Substitutions in a minibinder against an antibiotic biosynthesis monooxygenase from Euryarchaeota

Target sequence: MGEDTIFSIGEWTVTPGKEKVFLEKWRDFSQWSLNHINGGRWVYVVQDRERPNKFISFGIWESAEDYAAWRHSTKFKSAFAEFGNLCDKVEYSTSTEVLHRYR

Starting binder sequence: DDDDDDDDDEEIIREMADAMDEFYDLYEEAEALRADDGGTEEASEKAIRRLYRQKSRELRRRGKENGNPNEYRVLSNFLEMEYQDALLIVRAKN

The two are predicted to dock like this:
């Protein structure tokens, strides 16, 4: 097996007071991502229940090639720069899927 | 003047996105190294680390001259993402 499904995971500590703008930008960016990257499956952004300025994003890409196309798109670059201006800290990683369950 | 601040933010974002293009050299080099049948994983990782250090030094110098700590932090985060992705590419060669 050569390629596994890639999970892109971002941890965003948004500057207090900029959470609404952050979510608006993420809404636009996630919609673009799913519309324009063929192997994009879904995107989630969740908010920490105790720290309202902390968010975690998940993206699922069918292949390393789809992930790379997303990461190197003009839209990703501009979105990441915009998010950086709205955040005090960003942490990023990727993972491969080892288990899923559906109902 | 709040309107002037908005225009400056847009230009800063565009400048950061343009700078990010230079970090794609890591991805391109990693793909070239992965495709090279004559290279080893160890040599490929060393080449990627060398390129990453070069980009990091240039970014650090720019950050001192620019004086914008948010811009430096954003670009440093992006460079680190490209570096880790590049390492994964060359490690998958076998």
């Amino acid at each position: 097996m050569g390629e596994d499904t890639i999970f892109s995971i971002g941890e965003w500590t948004v500057t207090p007071g900029k959470e609404k703008v952050f979510l608006e930008k993420w809404r636009d960016f996630s919609q673009w991502s799913l519309n324009h990257i063929n192997g994009g499956r879904w995107v989630y952004v969740v908010q920490d229940r105790e720290r309202p300025n902390k968010f975690i994003s998940f993206g699922i890409w069918e292949s390393a090639e789809d992930y790379a196309a997303w990461r190197h798109s003009t839209k990703f670059k501009s979105a990441f720069a915009e998010f950086g201006n709205l955040c005090d800290k960003v942490e990023y990683s990727t993972s491969t899927e080892v288990l899923h369950r559906y109902r | 003047d709040d309107d002037d601040d908005d225009d400056d933010d847009e230009e800063i974002i565009r400048e950061m996105a343009d700078a990010m293009d230079e970090f794609y050299d890591l991805y391109e080099e990693a793909e070239a190294l992965r495709a090279d049948d004559g290279g080893t994983e160890e040599a490929s990782e060393k080449a990627i680390r060398r390129l990453y250090r070069q980009k990091s030094r240039e970014l650090r110098r720019r950050g001192k001259e620019n004086g914008n700590p948010n811009e430096y932090r954003v670009l440093s985060n992006f460079l680190e993402m490209e570096y880790q992705d590049a390492l994964l590419i060359v490690r998958a060669k076998n």

None of these binders was made or assayed, and all structures and effects on binding are computed predictions.

1. The first mutant changed D to S at position 85, in helix 3 of the binder. The aspartate had lain against target Y67, hydrogen-bonded to it and formed a salt bridge with target R71. Relative to the starting design, the initial incumbent, the substitution was predicted to diminish binding. Serine only grazed both residues, and binder M20 lost contact with target F80. A short, neutral side chain probably could not replace the carboxylate.

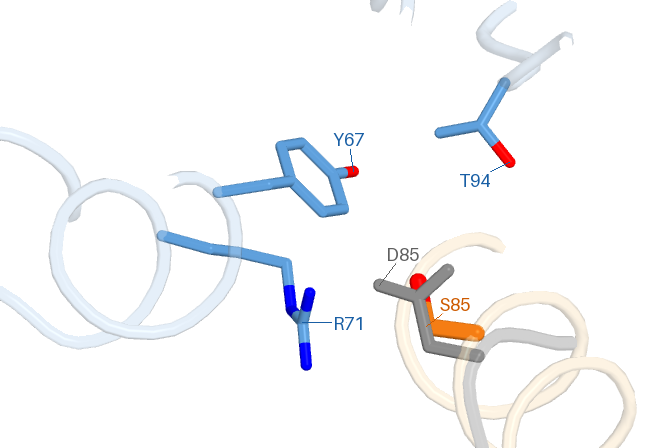
D to S at binder position 85 near target Y67, R71 and T94, with the old side chain in gray, the new one in orange and target residues in blue. Dashes in these pictures mark polar contacts in a single prediction; the text goes by what most predictions agree on, which may be fewer bonds.

2. F was changed to K at position 78, where the helix 3 phenylalanine had rested against target F76 and F80. The predicted effect was strongly negative. The mutant could not be placed reliably on the target. Lysine likely suited the site poorly because it removed a ring from an aromatic cluster and brought positive charge near target R71 and K77.

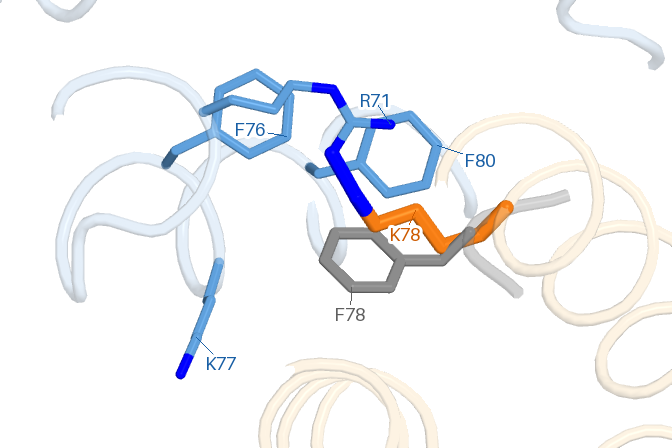
F to K at position 78, with target R71, F76, K77 and F80.

3. This mutant carried E to Q at position 82 in helix 3. The glutamate had made a salt bridge with target R71 and a hydrogen bond with target H72. The mutant came out behind in the prediction. Glutamine kept the hydrogen bond but lost the salt bridge. Since the two side chains are nearly the same shape, the charge was the likely difference.

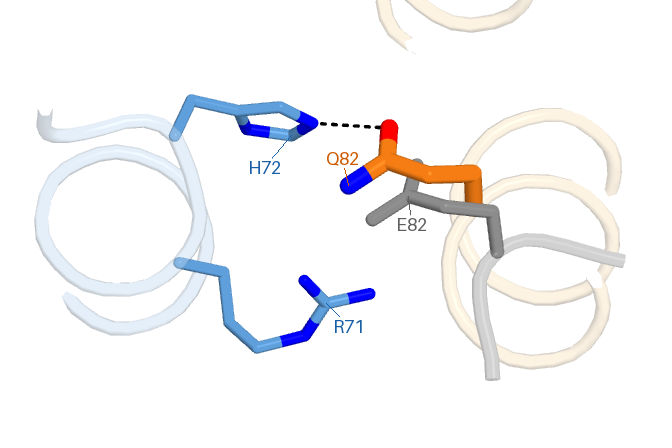
E to Q at position 82, with target R71 and H72.

4. In helix 1, I was changed to F at position 13, which had contacted target A81 and E82. Predicted binding was essentially unchanged. Phenylalanine retained only A81. Binder R73 moved its hydrogen bond from the backbone of target D88 to that of G84, while binder M20 and D21 lost packing against target F80 and K77, respectively. The larger side chain appeared to be accommodated without benefit.

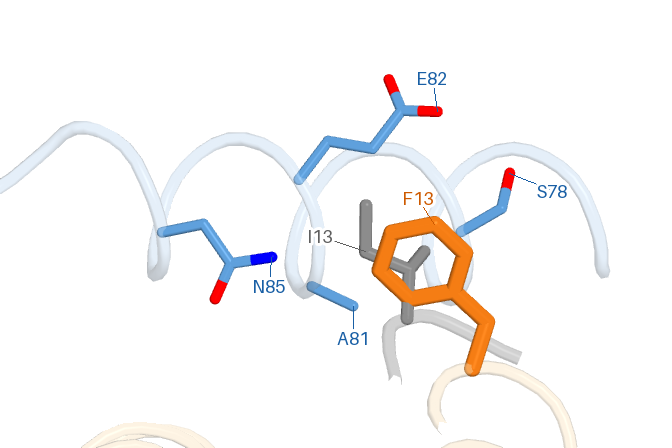
I to F at position 13, with target S78, A81, E82 and N85.

5. D was changed to M at position 85, replacing the aspartate that engaged target Y67 and R71. This mutant was predicted to bind much more weakly. Methionine lay against target Y67, A68 and H72 but made neither polar interaction. Binder Y24 also lost its hydrogen bond to the target R71 backbone, and binder D21 its packing against target K77. Nonpolar contact was apparently a poor exchange for an acidic group beside the arginine.

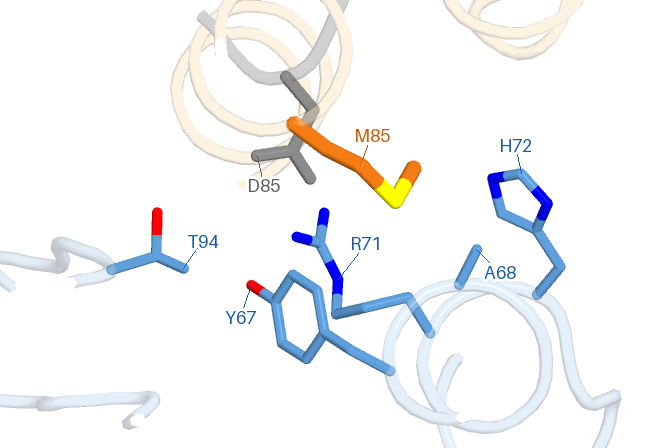
D to M at position 85, with target Y67, A68, R71, H72 and T94.

6. The substitution was A to L at position 17, a helix 1 residue that had sat against target K77. It was predicted to diminish binding sharply, and no dependable binding arrangement emerged. Leucine may have extended too far for a place where the binder helix ran close to the target helix.

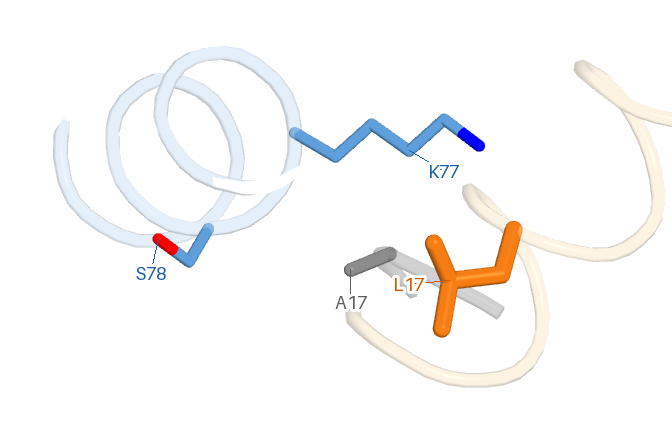
A to L at position 17, with target K77 and S78.

7. This mutant combined I to N at position 12, M to Q at position 20, M to V at position 81 and D to L at position 85. I12 had only brushed target N85, whereas M20 had contacted target K77, F80 and A81. M81 had met target R71, F76, F80 and Y92, and D85 had bonded to Y67 and R71. The combination came out far behind in the prediction, and its position on the target was uncertain. Loss of the methionine packing and of the acid were both plausible causes, but could not be separated.

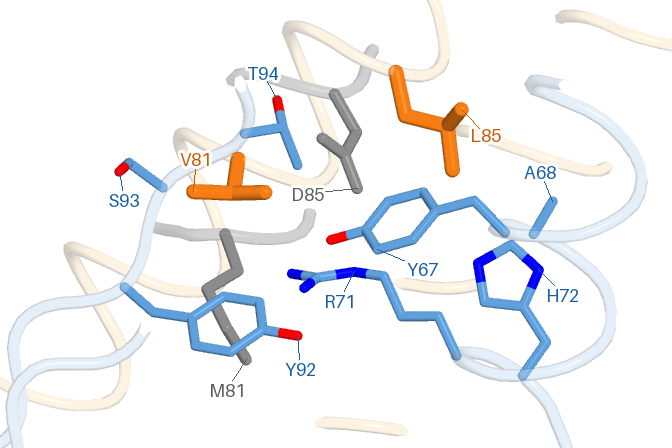
M to V at position 81 and D to L at position 85, with target residues including Y67, R71, H72 and Y92.

8. R was changed to N at position 34, a helix 1 residue with no persistent contact with the target. The predicted effect was large and negative, and the complex could not be modelled with confidence. The contacts did not explain this result. Asparagine favors helices less than arginine does, so an effect on the binder's own fold was possible.

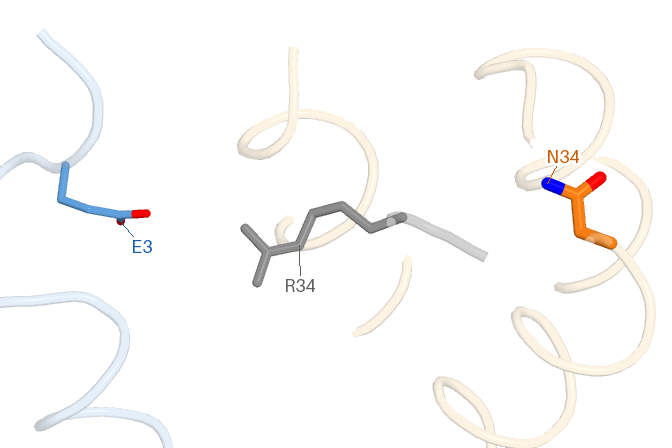
R to N at position 34, overlaid on the earlier design's pose, with target E3.

9. The substitutions were M to I at position 20, Y to L at position 27, F to I at position 78 and E to I at position 82. M20 and F78 had shared target F80, with M20 also reaching K77 and A81, and F78 reaching F76. Y27 had lain against target A68 and H72, and E82 had bonded to target R71 and H72. Far weaker binding was predicted, with no trustworthy placement. The mutant had given up aromatic rings and a carboxylate together, so no single cause could be assigned.

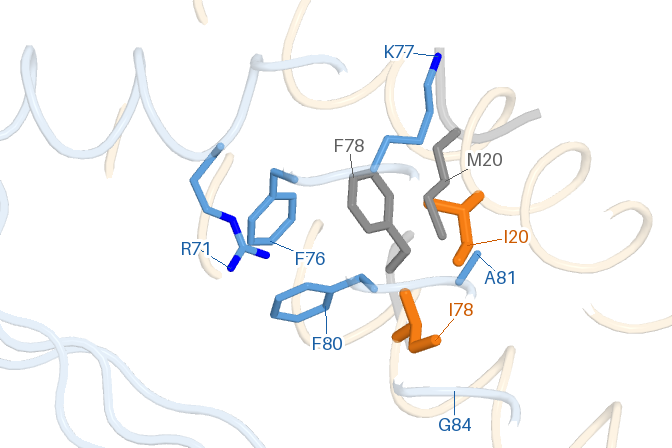
M to I at position 20 and F to I at position 78, with target residues including F76, K77, F80 and A81.

10. This mutant carried A to P at position 17, Y to M at position 27, F to R at position 78 and E to W at position 82. The original residues had contacted, in order, target K77, A68 and H72, F76 and F80, and R71 and H72. The set was predicted to diminish binding greatly, and the docking was unreliable. Proline could have disrupted helix 1, arginine put a charge in the aromatic cluster, and tryptophan could not form the salt bridge. Any of these might have contributed.

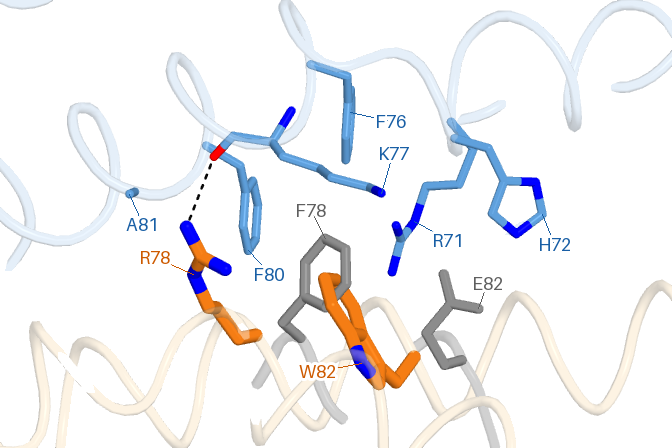
F to R at position 78 and E to W at position 82, with target residues including R71, H72, F76 and F80.

11. L was changed to T at position 88 in helix 3, where leucine had made only glancing contact with target T94. The mutant was level with the incumbent in the prediction. Threonine made no lasting contact, suggesting that this peripheral position contributed little.

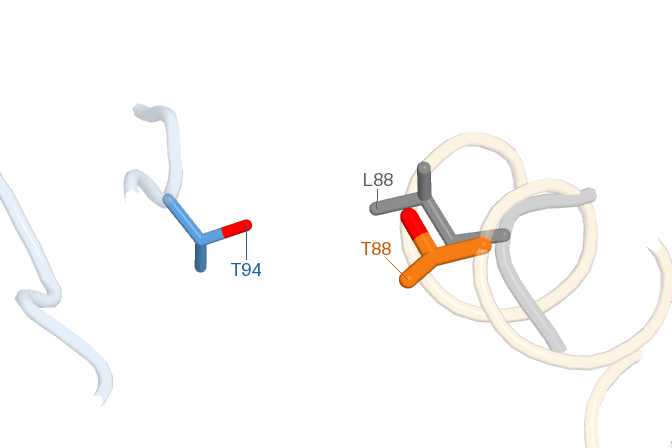
L to T at position 88, with target T94.

12. The substitution was N to L at position 77 in helix 3. The asparagine had just reached target F80 and V90. The mutant was predicted to bind more tightly and became the incumbent. Leucine settled against both residues, probably a better match for this nonpolar patch between a target helix and strand. Binder N70 gained a hydrogen bond to target N85, binder R73 left target D88 for the backbone of G84, and binder M20 lost contact with target F80.

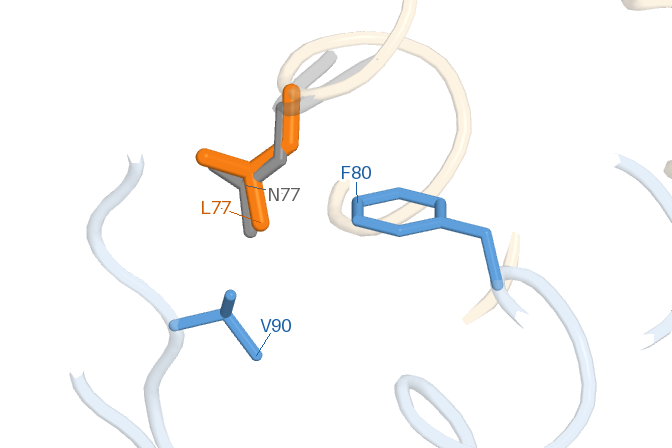
N to L at position 77, with target F80 and V90.

13. F was changed to Y at position 78, the ring that lay against target F76 and F80. This substitution was predicted to boost binding and was carried forward with L77. Tyrosine kept both aromatic contacts, added packing against target R71 and K77, and hydrogen-bonded to the backbone and side chain of R71. Binder D21 and Y24 lost their packing against target K77. The gain likely came from adding a hydroxyl while preserving the ring, which lysine, isoleucine and arginine had lacked.

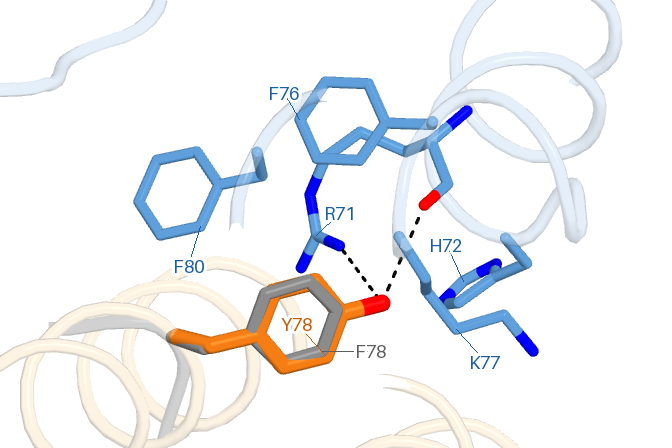
F to Y at position 78, with target R71, H72, F76, K77 and F80.

14. In helix 1, E was changed to L at position 15, which had made no regular contact with the target. Predicted binding stayed about the same, and the incumbent was kept. Leucine also remained clear of the target, presumably leaving the interface undisturbed.

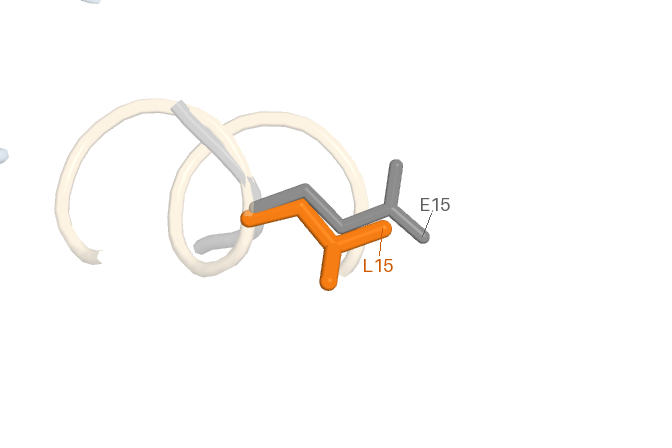
E to L at position 15, with no target residue near enough to be shown.

15. E was changed to V at position 82, replacing the partner of target R71 and H72. The mutant fell far behind the incumbent in the prediction. Valine engaged neither residue. Binder Y78 also lost its hydrogen bonds to R71, and binder Y27 its contact with target A68. Together with the milder loss for glutamine, this suggested that both charge and polar reach mattered, perhaps by holding R71 in place for the tyrosine.

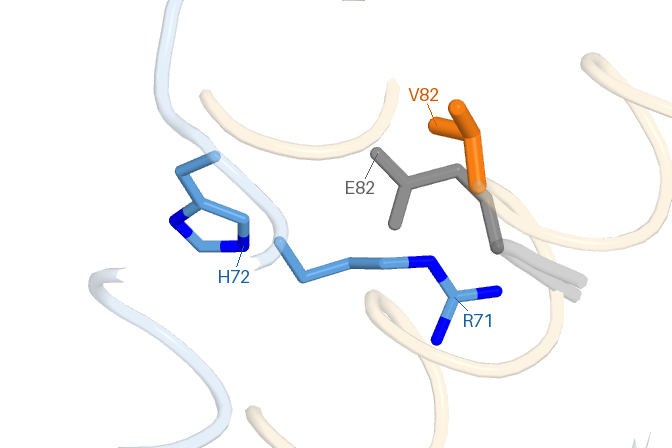
E to V at position 82, with target R71 and H72.

16. This mutant combined E to L at position 31, N to K at position 70, L to Q at position 77 and Q to R at position 84. N70 had hydrogen-bonded to target N85 and L77 had contacted target F80, while E31 and Q84 had no consistent partners. The predicted effect was neutral, and the set was not retained. R84 hydrogen-bonded to the backbone of target Y92, Q77 still met F80, K70 only skimmed target G84 and N85, and L31 remained unengaged. Binder Y78 lost its side-chain hydrogen bond to target R71, binder M81 its packing against R71, and binder D85 its packing against target Y67. Gains and losses may have cancelled.

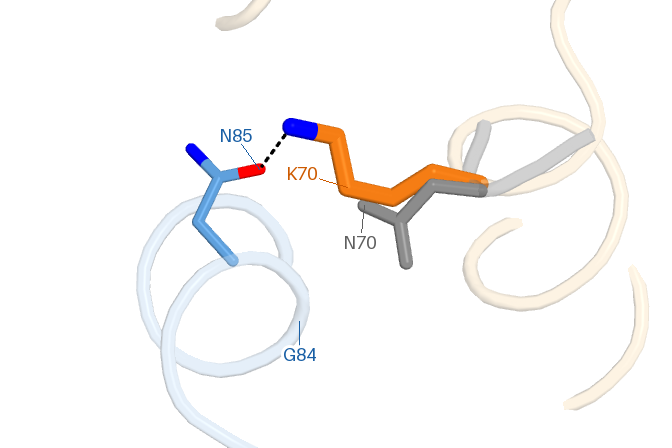
N to K at position 70, with target G84 and N85.

17. M was changed to L at position 16, a helix 1 residue resting on target A81. No appreciable change in binding was predicted, and the incumbent stood. Leucine kept that contact, and binder V74 also came to touch A81. Either nonpolar side chain seemed adequate for covering the alanine.

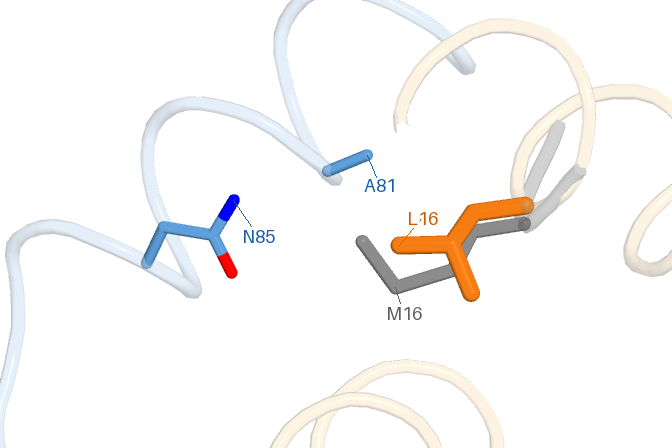
M to L at position 16, with target A81 and N85.

18. The substitutions were A to V at position 17, N to K at position 70, V to T at position 74 and D to E at position 85. A17 had contacted target K77, N70 had bonded to target N85, V74 had lain against target F80 and G84, and D85 had bonded to target Y67 and R71. The mutant came out ahead in the prediction and became the incumbent. K70 formed a salt bridge with target D88, hydrogen-bonded to T15 and the C87 backbone, and lay along N85. V17, shorter than the leucine tried earlier, contacted target K77 and S78, while T74 kept only F80. E85 rested against Y67 and R71, retaining the charge but not the aspartate's polar bonds. Binder R73 regained the target D88 backbone and binder L77 reached target Y92, although binder Y78 lost its bond to the R71 side chain. The lysine's network was a plausible contributor, but it had not formed in mutant 16, and no substitution was isolated.

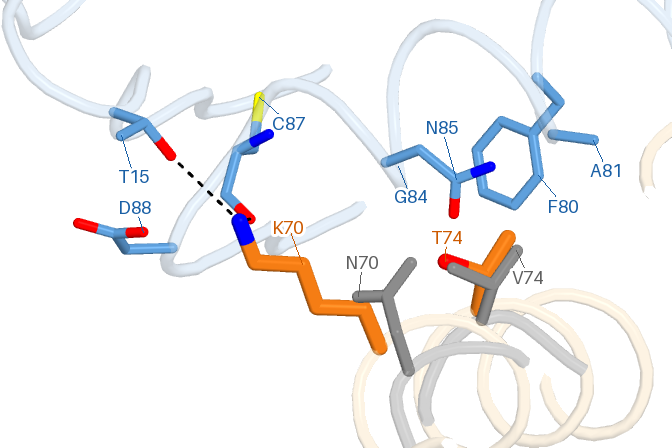
N to K at position 70 and V to T at position 74, with target residues including T15, F80, N85, C87 and D88.

19. This mutant carried I to H at position 13, D to Y at position 21, E to I at position 71 and E to A at position 85. I13 had contacted target S78, A81 and E82, and D21 had formed a salt bridge with target K77. E71 had lightly touched target N85, and E85 had lain against target Y67 and R71. The mutant was predicted to bind more weakly. H13 hydrogen-bonded to target S78 but left A81, and Y21 hydrogen-bonded to target T74 and lay against K77. I71 had no stable contact, and A85 scarcely reached R71. Binder M20, K70 and T74 gained contacts, while binder Y27 and Y78 lost packing against target A68 and R71. Removing acids beside the target's basic residues may have outweighed the new interactions, though individual effects were unresolved.

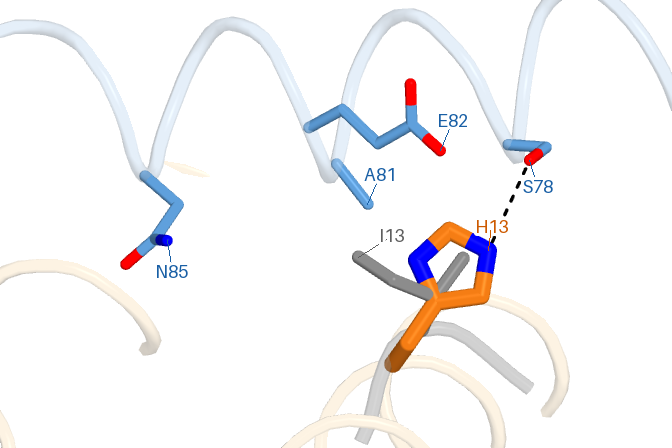
I to H at position 13, with target S78, A81, E82 and N85.

The best design overall was mutant 18, which had a confidently modelled interface and was predicted to bind far more tightly than the starting design. It carried A to V at position 17, N to K at position 70, V to T at position 74, N to L at position 77, F to Y at position 78 and D to E at position 85.

Final binder sequence: DDDDDDDDDEEIIREMVDAMDEFYDLYEEAEALRADDGGTEEASEKAIRRLYRQKSRELRRRGKENGNPKEYRTLSLYLEMEYQEALLIVRAKN

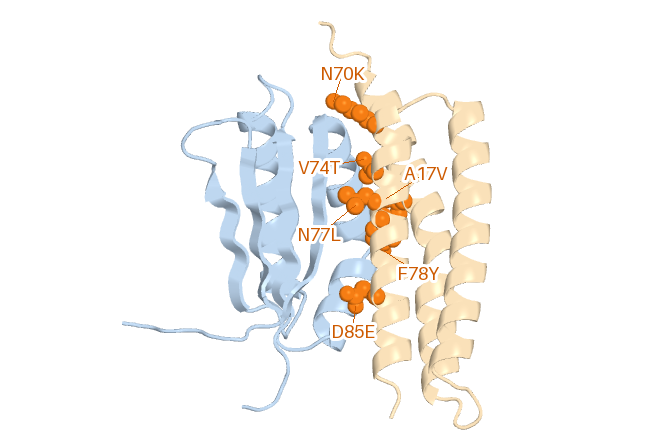
The final complex, with the target in pale blue, the binder in pale orange and side chains that differ from the start as orange spheres.

The predictions favored a binder whose helix 3 covered the nonpolar patch around target F80 and offered polar partners on both sides. At the center, the best-supported choices were leucine at binder position 77, against target F80, V90 and Y92, and tyrosine at position 78, with its ring against F76 and F80 and a hydrogen bond to the R71 backbone. Binder M81 and T74 completed this cover. On one side, target R71, H72 and Y67 favored glutamate at binder position 82 and an acidic residue at position 85. On the other, binder K70 and R73 bonded to the target loop around C87 and D88, although their separate value was not established.

Along helix 1, the favored design placed nonpolar residues at positions 13, 16 and 20 over target A81, a compact residue at position 17 and an aspartate at position 21 beside target K77, and tyrosines at positions 24 and 27 against target H72. Binder positions 13, 15, 16 and 88 tolerated the single substitutions tried. The predictions argued against removing the acid at position 82 or 85, replacing the ring at position 78 with a basic side chain, or placing leucine at position 17. They also disfavored asparagine in place of binder R34, so a residue without target contacts could not be assumed free to change.